The target is the flagellar basal body rod protein FlgC from Planctomycetota.

Target sequence: MFGALDISTSGLVAQRTRMTAIADNLANKDTLLAADGSYAPFQARAVLFSTGDVTTGDQLGVTARVERMDSFRWADPSDPSENIPTSVLEAARAAGRVNDEGLVEVPEVNEVAQFTDAMEALRSYEANISVADATKRMIDGALQLLA

Starting minibinder sequence: MSKKEKKELKSAIAILIASIIRFLMYMDDAKLNGVDSDAVDEILAELDELFKEAPALYVKVEKDSDDDDEDKLESLTKKFQSLMKEAKKVLKKK

Structure prediction before any mutation:
């Protein structure tokens, strides 16, 4: 009984981590500069899953961690759709993110894959909420009988 | 529409999707923590529909953008803002 609640709780945390990473990727896919103005293009986040809940030591749970990926593409700064002002291009050049052809290394995020992943994560998240809610009701019911 | 306008539109849709994801998690957490009512369920159902519509608009714009797409994004954004406003009222009640 309580093992099902532990699995559902670790699953909630794992899927929440996954959805947060996806939201970050979608919101920051065009981010090129750090707060100090240096060229630091956004690194897409990926979530890795493992069995077991490291925080509780429970072998039945799922643990998620976030890693930053080297997911970049070469963009032509003369293309108006890339929206790379001269000052940003100079920052990219200083950071070694411009190649011999004059192309700038910018973030690469596959938005459609992110949407698909988010839909799967949300489905799993909602399922875990339903299990946690059902388990909580059974515990509450048992406690009322013992009172 | 131009390449720049298309990119700007896609970026706006992606930001909307990110916002919807974050608000869905917020509402689900509120429900799990005891704010459970028909109003919360209705808001969640409408957020789920927005989460289907906004990515569909992104894919449509990617394949075959037209002048109506900006109006569609504005409509989705207004729906989302209305849902956030309604949710804040509901979550303030006990």
């Amino acid at each position: 009984m309580f093992g099902a609640l532990d699995i559902s709780t670790s699953g909630l945390v794992a899927q929440r981590t996954r959805m947060t990473a996806i939201a970050d990727n979608l919101a920051n896919k065009d981010t090129l500069l750090a707060a100090d103005g240096s060229y630091a293009p956004f690194q897409a986040r990926a979530v890795l899953f493992s069995t077991g809940d490291v925080t509780t030591g429970d072998q039945l749970g799922v643990t998620a961690r976030v890693e930053r990926m080297d997911s970049f593409r070469w963009a032509d700064p003369s293309d108006p759709s890339e929206n790379i002002p001269t000052s940003v291009l100079e920052a990219a050049r200083a950071a070694g993110r411009v190649n011999d052809e004059g192309l700038v290394e910018v973030p690469e995020v596959n938005e459609v894959a992110q949407f698909t992943d988010a839909m799967e994560a949300l489905r799993s998240y909602e399922a875990n909420i339903s299990v946690a809610d059902a388990t909580k009701r059974m515990i509450d019911g048992a406690l009322q009988l013992l009172a | 529409m131009s390449k720049k306008e298309k990119k700007e539109l896609k970026s706006a849709i992606a930001i909307l999707i990110a916002s919807i994801i974050r608000f869905l998690m917020y509402m689900d957490d509120a429900k799990l923590n005891g704010v459970d009512s028909d109003a919360v369920d209705e808001i969640l159902a409408e957020l789920d529909e927005l989460f289907k519509e906004a990515p569909a608009l992104y894919v449509k714009v990617e394949k075959d953008s037209d002048d109506d797409d900006e109006d569609k994004l504005e409509s989705l954004t207004k729906k989302f803002q209305s849902l956030m406003k309604e949710a804040k009222k509901v979550l303030k009640k006990k």

All structures and binding outcomes here are predictions from computer models, not measurements.

## Variant 1

Problem: How does the starting binder respond to changing lysine 4 to isoleucine, alanine 18 to isoleucine, leucine 32 to tryptophan and tyrosine 58 to isoleucine?

Solution: Predicted affinity falls sharply, and the model cannot place the binder reliably. In the starting design, which remains the current lead, second-helix Tyr58 hydrogen-bonds to target Glu111 and rests against target Phe115. Isoleucine lacks both its hydroxyl and its ring, a plausible cost.

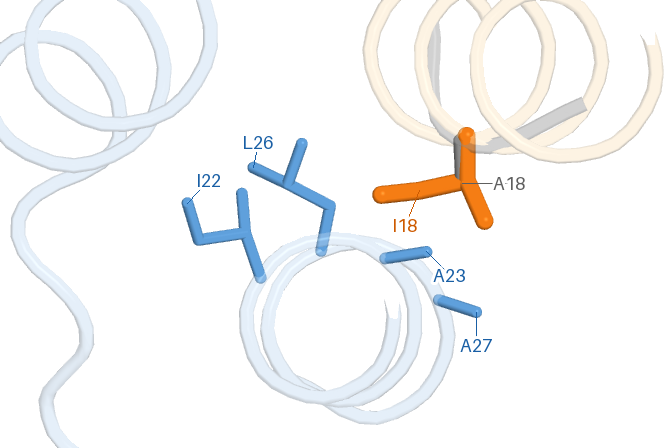
Alanine 18 to isoleucine, overlaid on the earlier pose near target Ala23 and Leu26, with the old side chain gray, the new orange and the target blue. Dashes in these pictures mark polar contacts in a single prediction; the discussion ignores those that don't recur across predictions.

## Variant 2

Problem: What about serine 11 to tyrosine and tyrosine 58 to glutamate?

Solution: Computed binding drops steeply, with no dependable docking. Binder Ser11 hydrogen-bonds to target loop residues Lys29 and Asp30, where tyrosine may be too bulky. Glutamate at 58 could also repel target Glu111.

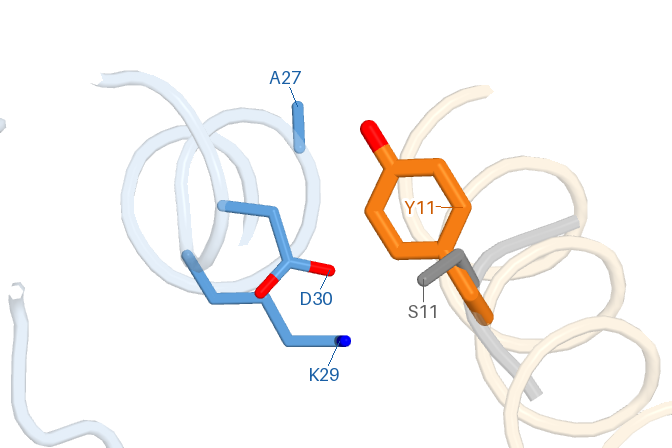
Serine 11 to tyrosine, near target Lys29 and Asp30.

## Variant 3

Problem: What follows from alanine 14 to glutamine, isoleucine 21 to valine, leucine 24 to phenylalanine and leucine 32 to phenylalanine?

Solution: This is a much poorer predicted binder. Yet Gln14 settles against target Lys29, Val21 keeps target Met19, and both phenylalanines touch more of the target. Elsewhere, binder Ser11 loses its bond to target Lys29 and binder Pro55 leaves target Met119, but the contacts do not clearly explain so large a drop.

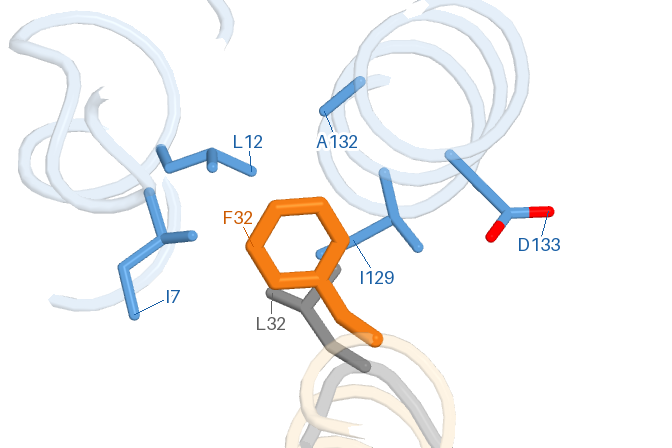
Leucine 32 to phenylalanine, near target Ile129, Ala132 and Asp133.

## Variant 4

Problem: How do lysine 3 to proline and tyrosine 58 to tryptophan fare?

Solution: Predicted affinity rises, making this the current lead. Pro3 nestles against target Pro80 and Ser81, where lysine only grazed Ser81. Trp58 gives up the hydrogen bond to target Glu111, but its broader ring covers target Glu111, Val112 and Phe115. Binder Lys7 also gains a salt bridge to target Asp30. Either edit could be responsible.

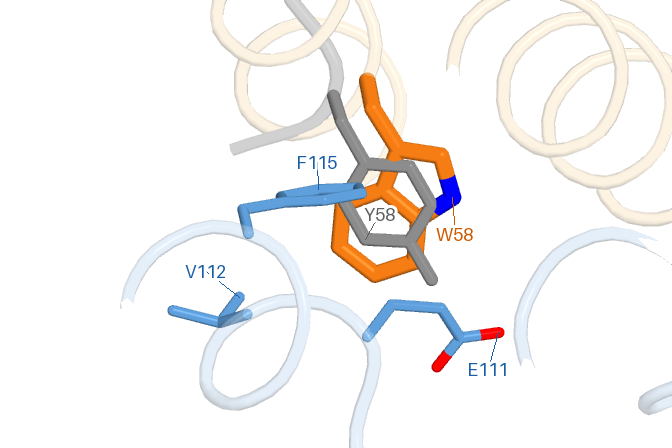
Tyrosine 58 to tryptophan, near target Glu111, Val112 and Phe115.

## Variant 5

Problem: What happens with arginine 22 to asparagine and aspartate 29 to glutamate, both in the first helix?

Solution: Predicted binding is weaker. Neutral Asn22 forfeits the salt bridge to target Asp24. Glu29 still pairs with target Arg16 but loses the hydrogen bond to target Tyr125, suggesting that length matters as well as charge.

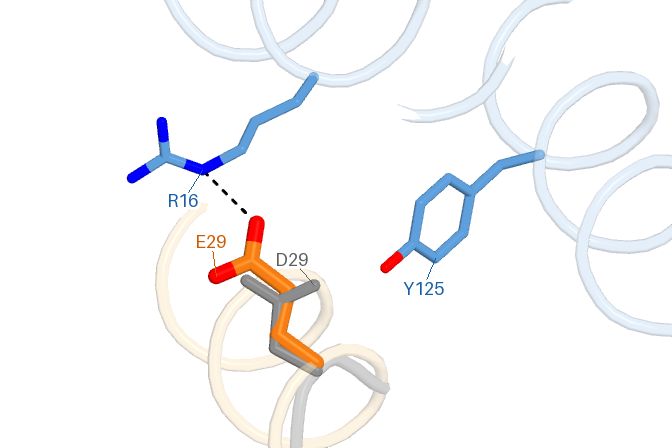
Aspartate 29 to glutamate, near target Arg16 and Tyr125.

## Variant 6

Problem: Where do proline 3 to leucine, glutamate 8 to methionine, aspartate 28 to glutamate and phenylalanine 51 to tyrosine leave the design?

Solution: It comes out far behind in the prediction. Tyr51 hydrogen-bonds to the target backbone but loses phenylalanine's contact with target Ala118 and Leu122; this nonpolar patch may suit a hydroxyl poorly. Leu3 also loses target Pro80, and Glu28 loses target Ile129.

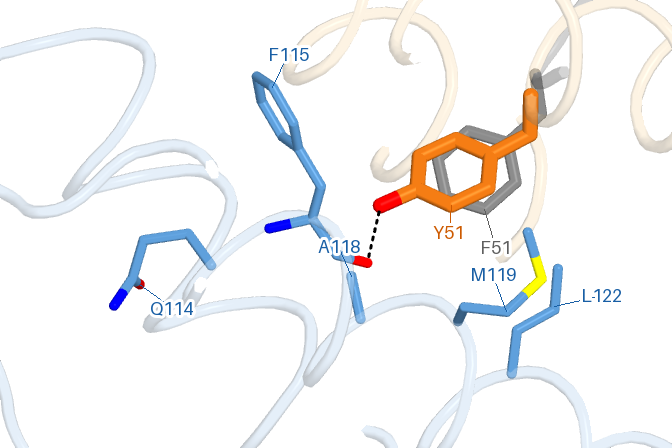
Phenylalanine 51 to tyrosine, near target Ala118, Met119 and Leu122.

## Variant 7

Problem: What is the effect of lysine 7 to asparagine, isoleucine 17 to methionine, arginine 22 to leucine and aspartate 28 to valine?

Solution: Computed binding goes down heavily, and the binder's placement becomes uncertain. The edits remove the positive charges that pair binder Lys7 with target Asp30 and binder Arg22 with target Asp24, a likely contributor.

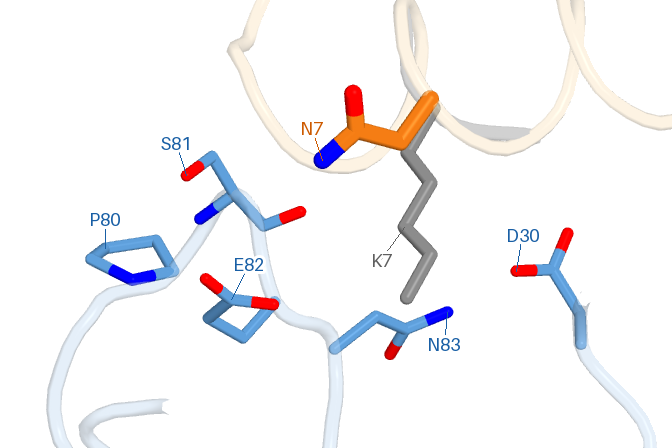
Lysine 7 to asparagine, overlaid on the earlier pose near target Asp30, Glu82 and Asn83.

## Variant 8

Problem: How do isoleucine 17 to leucine and aspartate 29 to asparagine compare with the current lead?

Solution: Predicted affinity falls. Leu17 keeps isoleucine's contacts with target Leu26 and Phe115. Uncharged Asn29 loses both the salt bridge to target Arg16 and the hydrogen bond to target Tyr125, making it the likelier cause.

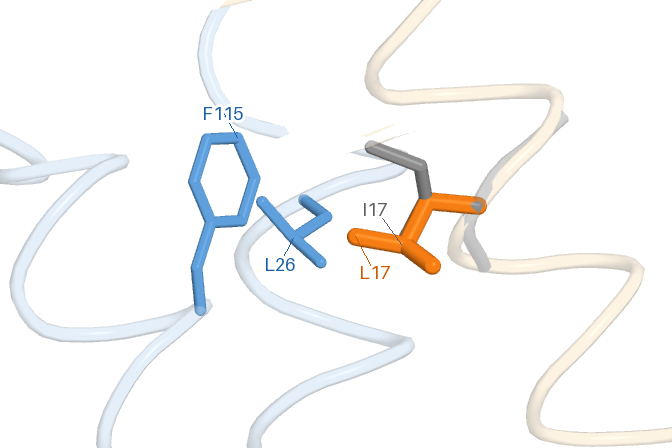
Isoleucine 17 to leucine, near target Leu26 and Phe115.

## Variant 9

Problem: What comes of alanine 18 to leucine and arginine 22 to histidine?

Solution: Predicted binding is far weaker, and no trustworthy complex emerges. Binder Ala18 lies against target Ala23 and Ala27, perhaps leaving little room for leucine. Histidine, shorter and mostly neutral, is unlikely to replace arginine's pairing with target Asp24.

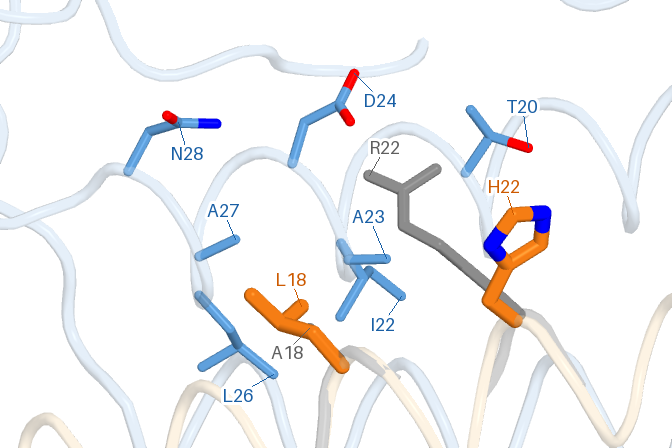
Alanine 18 to leucine and arginine 22 to histidine, overlaid on the earlier pose near target Ala23, Asp24 and Ala27.

## Variant 10

Problem: What results from proline 3 to lysine, lysine 7 to isoleucine, arginine 22 to asparagine and leucine 32 to phenylalanine?

Solution: The variant is a far poorer predicted binder. Lys3 gains a salt bridge to target Asp79 and Phe32 meets target Ala132. These gains apparently cannot offset losing the bridges from binder positions 7 and 22 to target Asp30 and Asp24.

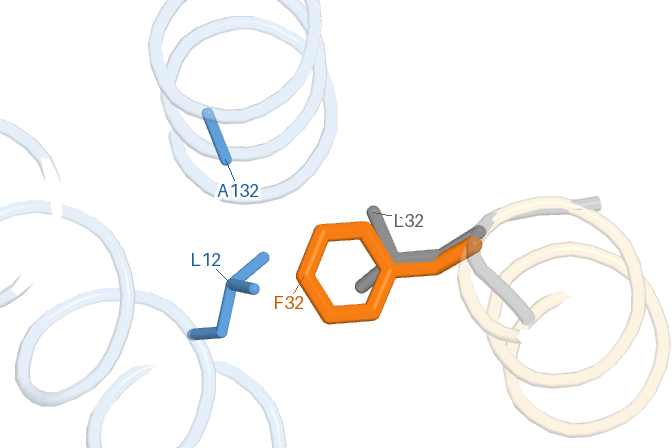
Leucine 32 to phenylalanine, near target Leu12 and Ala132.

## Variant 11

Problem: What do isoleucine 21 to valine and aspartate 29 to alanine do?

Solution: Predicted affinity plunges, leaving no reliable binding position. Valine trims a side chain resting on target Met19 and Ala23, while alanine cannot bond to target Arg16 or Tyr125. Both variants containing Val21 do badly, so Ala29 cannot take all the blame.

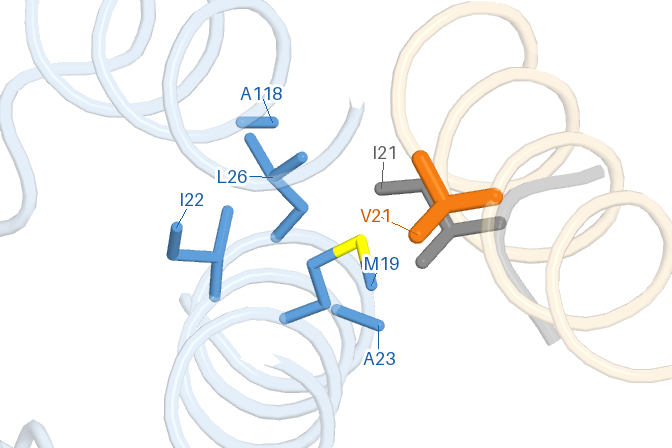
Isoleucine 21 to valine, near target Met19 and Ala23.

## Variant 12

Problem: How does the binder take arginine 22 to glutamine, aspartate 28 to tyrosine, aspartate 29 to histidine and proline 55 to serine?

Solution: Computed binding goes down a long way. Tyr28 spreads over target Tyr125, Glu126 and Ile129, but the salt bridges to target Asp24 and Arg16 disappear, and Ser55 loses target Met119. Those losses probably dominate.

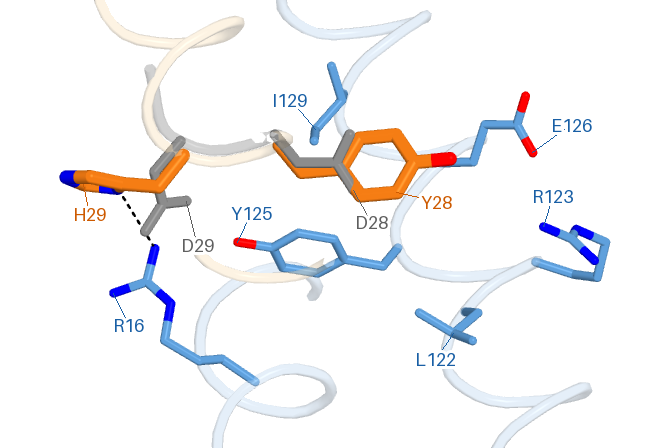
Aspartate 28 to tyrosine and aspartate 29 to histidine, near target Arg16, Tyr125 and Glu126.

## Variant 13

Problem: What is the outcome of alanine 14 to asparagine, isoleucine 15 to lysine, methionine 25 to isoleucine and serine 37 to lysine?

Solution: The variant comes out ahead in the prediction and becomes the current lead. Asn14 stays against target Leu26 and adds a hydrogen bond to target Glu111. Lys37 reaches target Asp133 for a salt bridge, despite nearby target Arg137. Ile25 keeps target Arg16 and Met19, and Lys15 remains peripheral. The new polar bonds may explain the gain, though neither is tested alone.

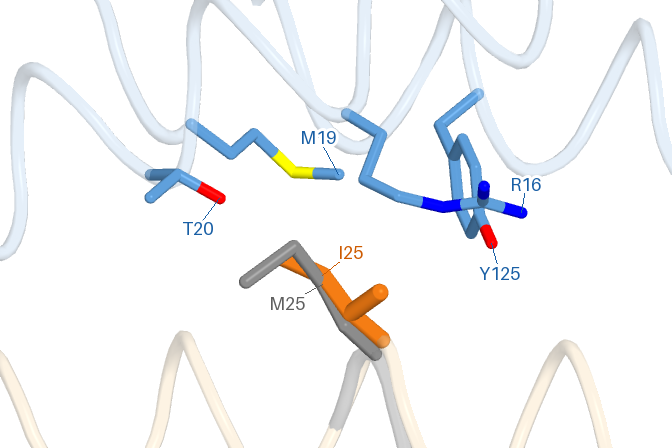
Methionine 25 to isoleucine, near target Arg16 and Met19.

## Variant 14

Problem: What happens after glutamate 8 to aspartate and asparagine 14 to isoleucine?

Solution: Predicted binding is much weaker. Asp8, like glutamate, only brushes target Asn83. Ile14 touches more of the target but cannot hydrogen-bond to its Glu111, and binder Ile17 slips off target Leu26. The branched side chain may crowd this spot.

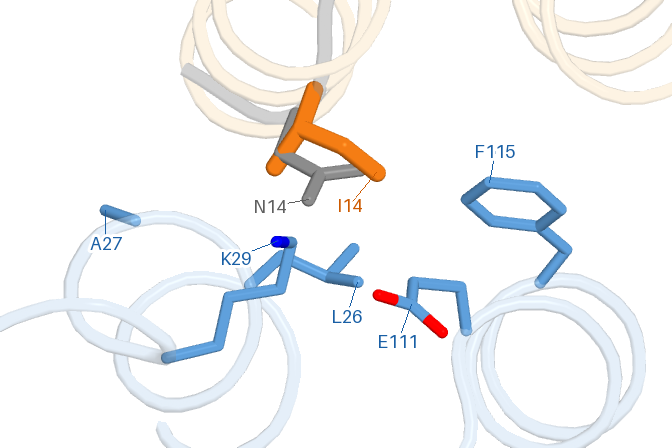
Asparagine 14 to isoleucine, near target Leu26, Lys29, Glu111 and Phe115.

## Variant 15

Problem: How do alanine 18 to isoleucine, aspartate 28 to leucine, aspartate 29 to arginine and asparagine 33 to glutamate perform?

Solution: Predicted affinity falls. Arg29 loses the bonds to target Arg16 and Tyr125, probably outweighing any relief as Leu28 removes a negative charge beside target Glu126. Ile18 trades target Ala23 for Leu26, and Glu33 makes no lasting contact.

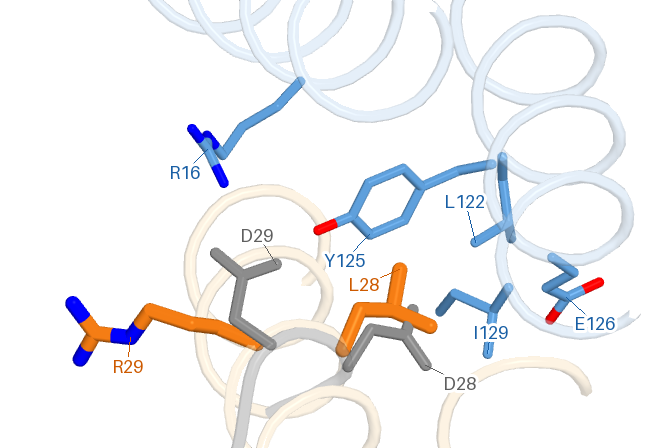
Aspartate 28 to leucine and aspartate 29 to arginine, near target Arg16, Tyr125 and Glu126.

## Variant 16

Problem: What about proline 3 to alanine, aspartate 28 to leucine, proline 55 to isoleucine and glutamate 62 to aspartate?

Solution: Computed binding is essentially unchanged, so the current lead stands. Ala3, Leu28 and Ile55 preserve their predecessors' packing, and Asp62 stays clear of the target. Removing the like charge beside target Glu126 brings no net gain in this combination.

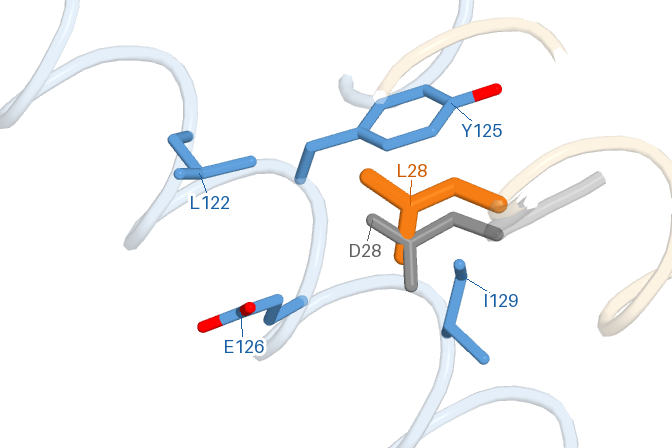
Aspartate 28 to leucine, near target Tyr125, Glu126 and Ile129.

## What the predictions favor

Variant 13, which carries the edits of variant 4, is best overall and a far better predicted binder than the start.

Final sequence: MSPKEKKELKSAINKLIASIIRFLIYMDDAKLNGVDKDAVDEILAELDELFKEAPALWVKVEKDSDDDDEDKLESLTKKFQSLMKEAKKVLKKK

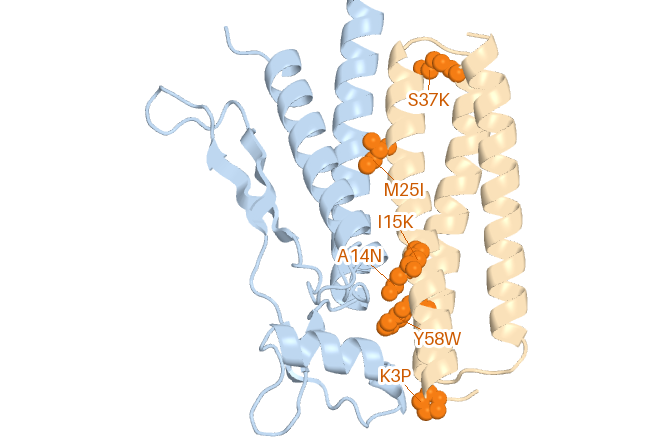
The final complex, with the target pale blue, the binder pale orange and changed side chains as orange spheres.

The predictions favor a nonpolar center: binder Ile17, Ile21, Leu24, Ile25, Phe51, Pro55 and Trp58 against target Met19, Leu26, Phe115, Met119 and Leu122, with small Ala18 facing target Ala23 and Ala27.

Around it they favor matched charges, pairing binder Lys7, Arg22, Asp29 and Lys37 with target Asp30, Asp24, Arg16 and Asp133, respectively. Compact polar Ser11 and Asn14 supply hydrogen bonds. Binder positions 3, 28 and 55 tolerate some nonpolar alternatives.

Avoid replacing binder Lys7, Arg22 or Asp29, or enlarging Ala18 or Leu32: every variant doing so has weaker predicted binding, although always alongside other edits.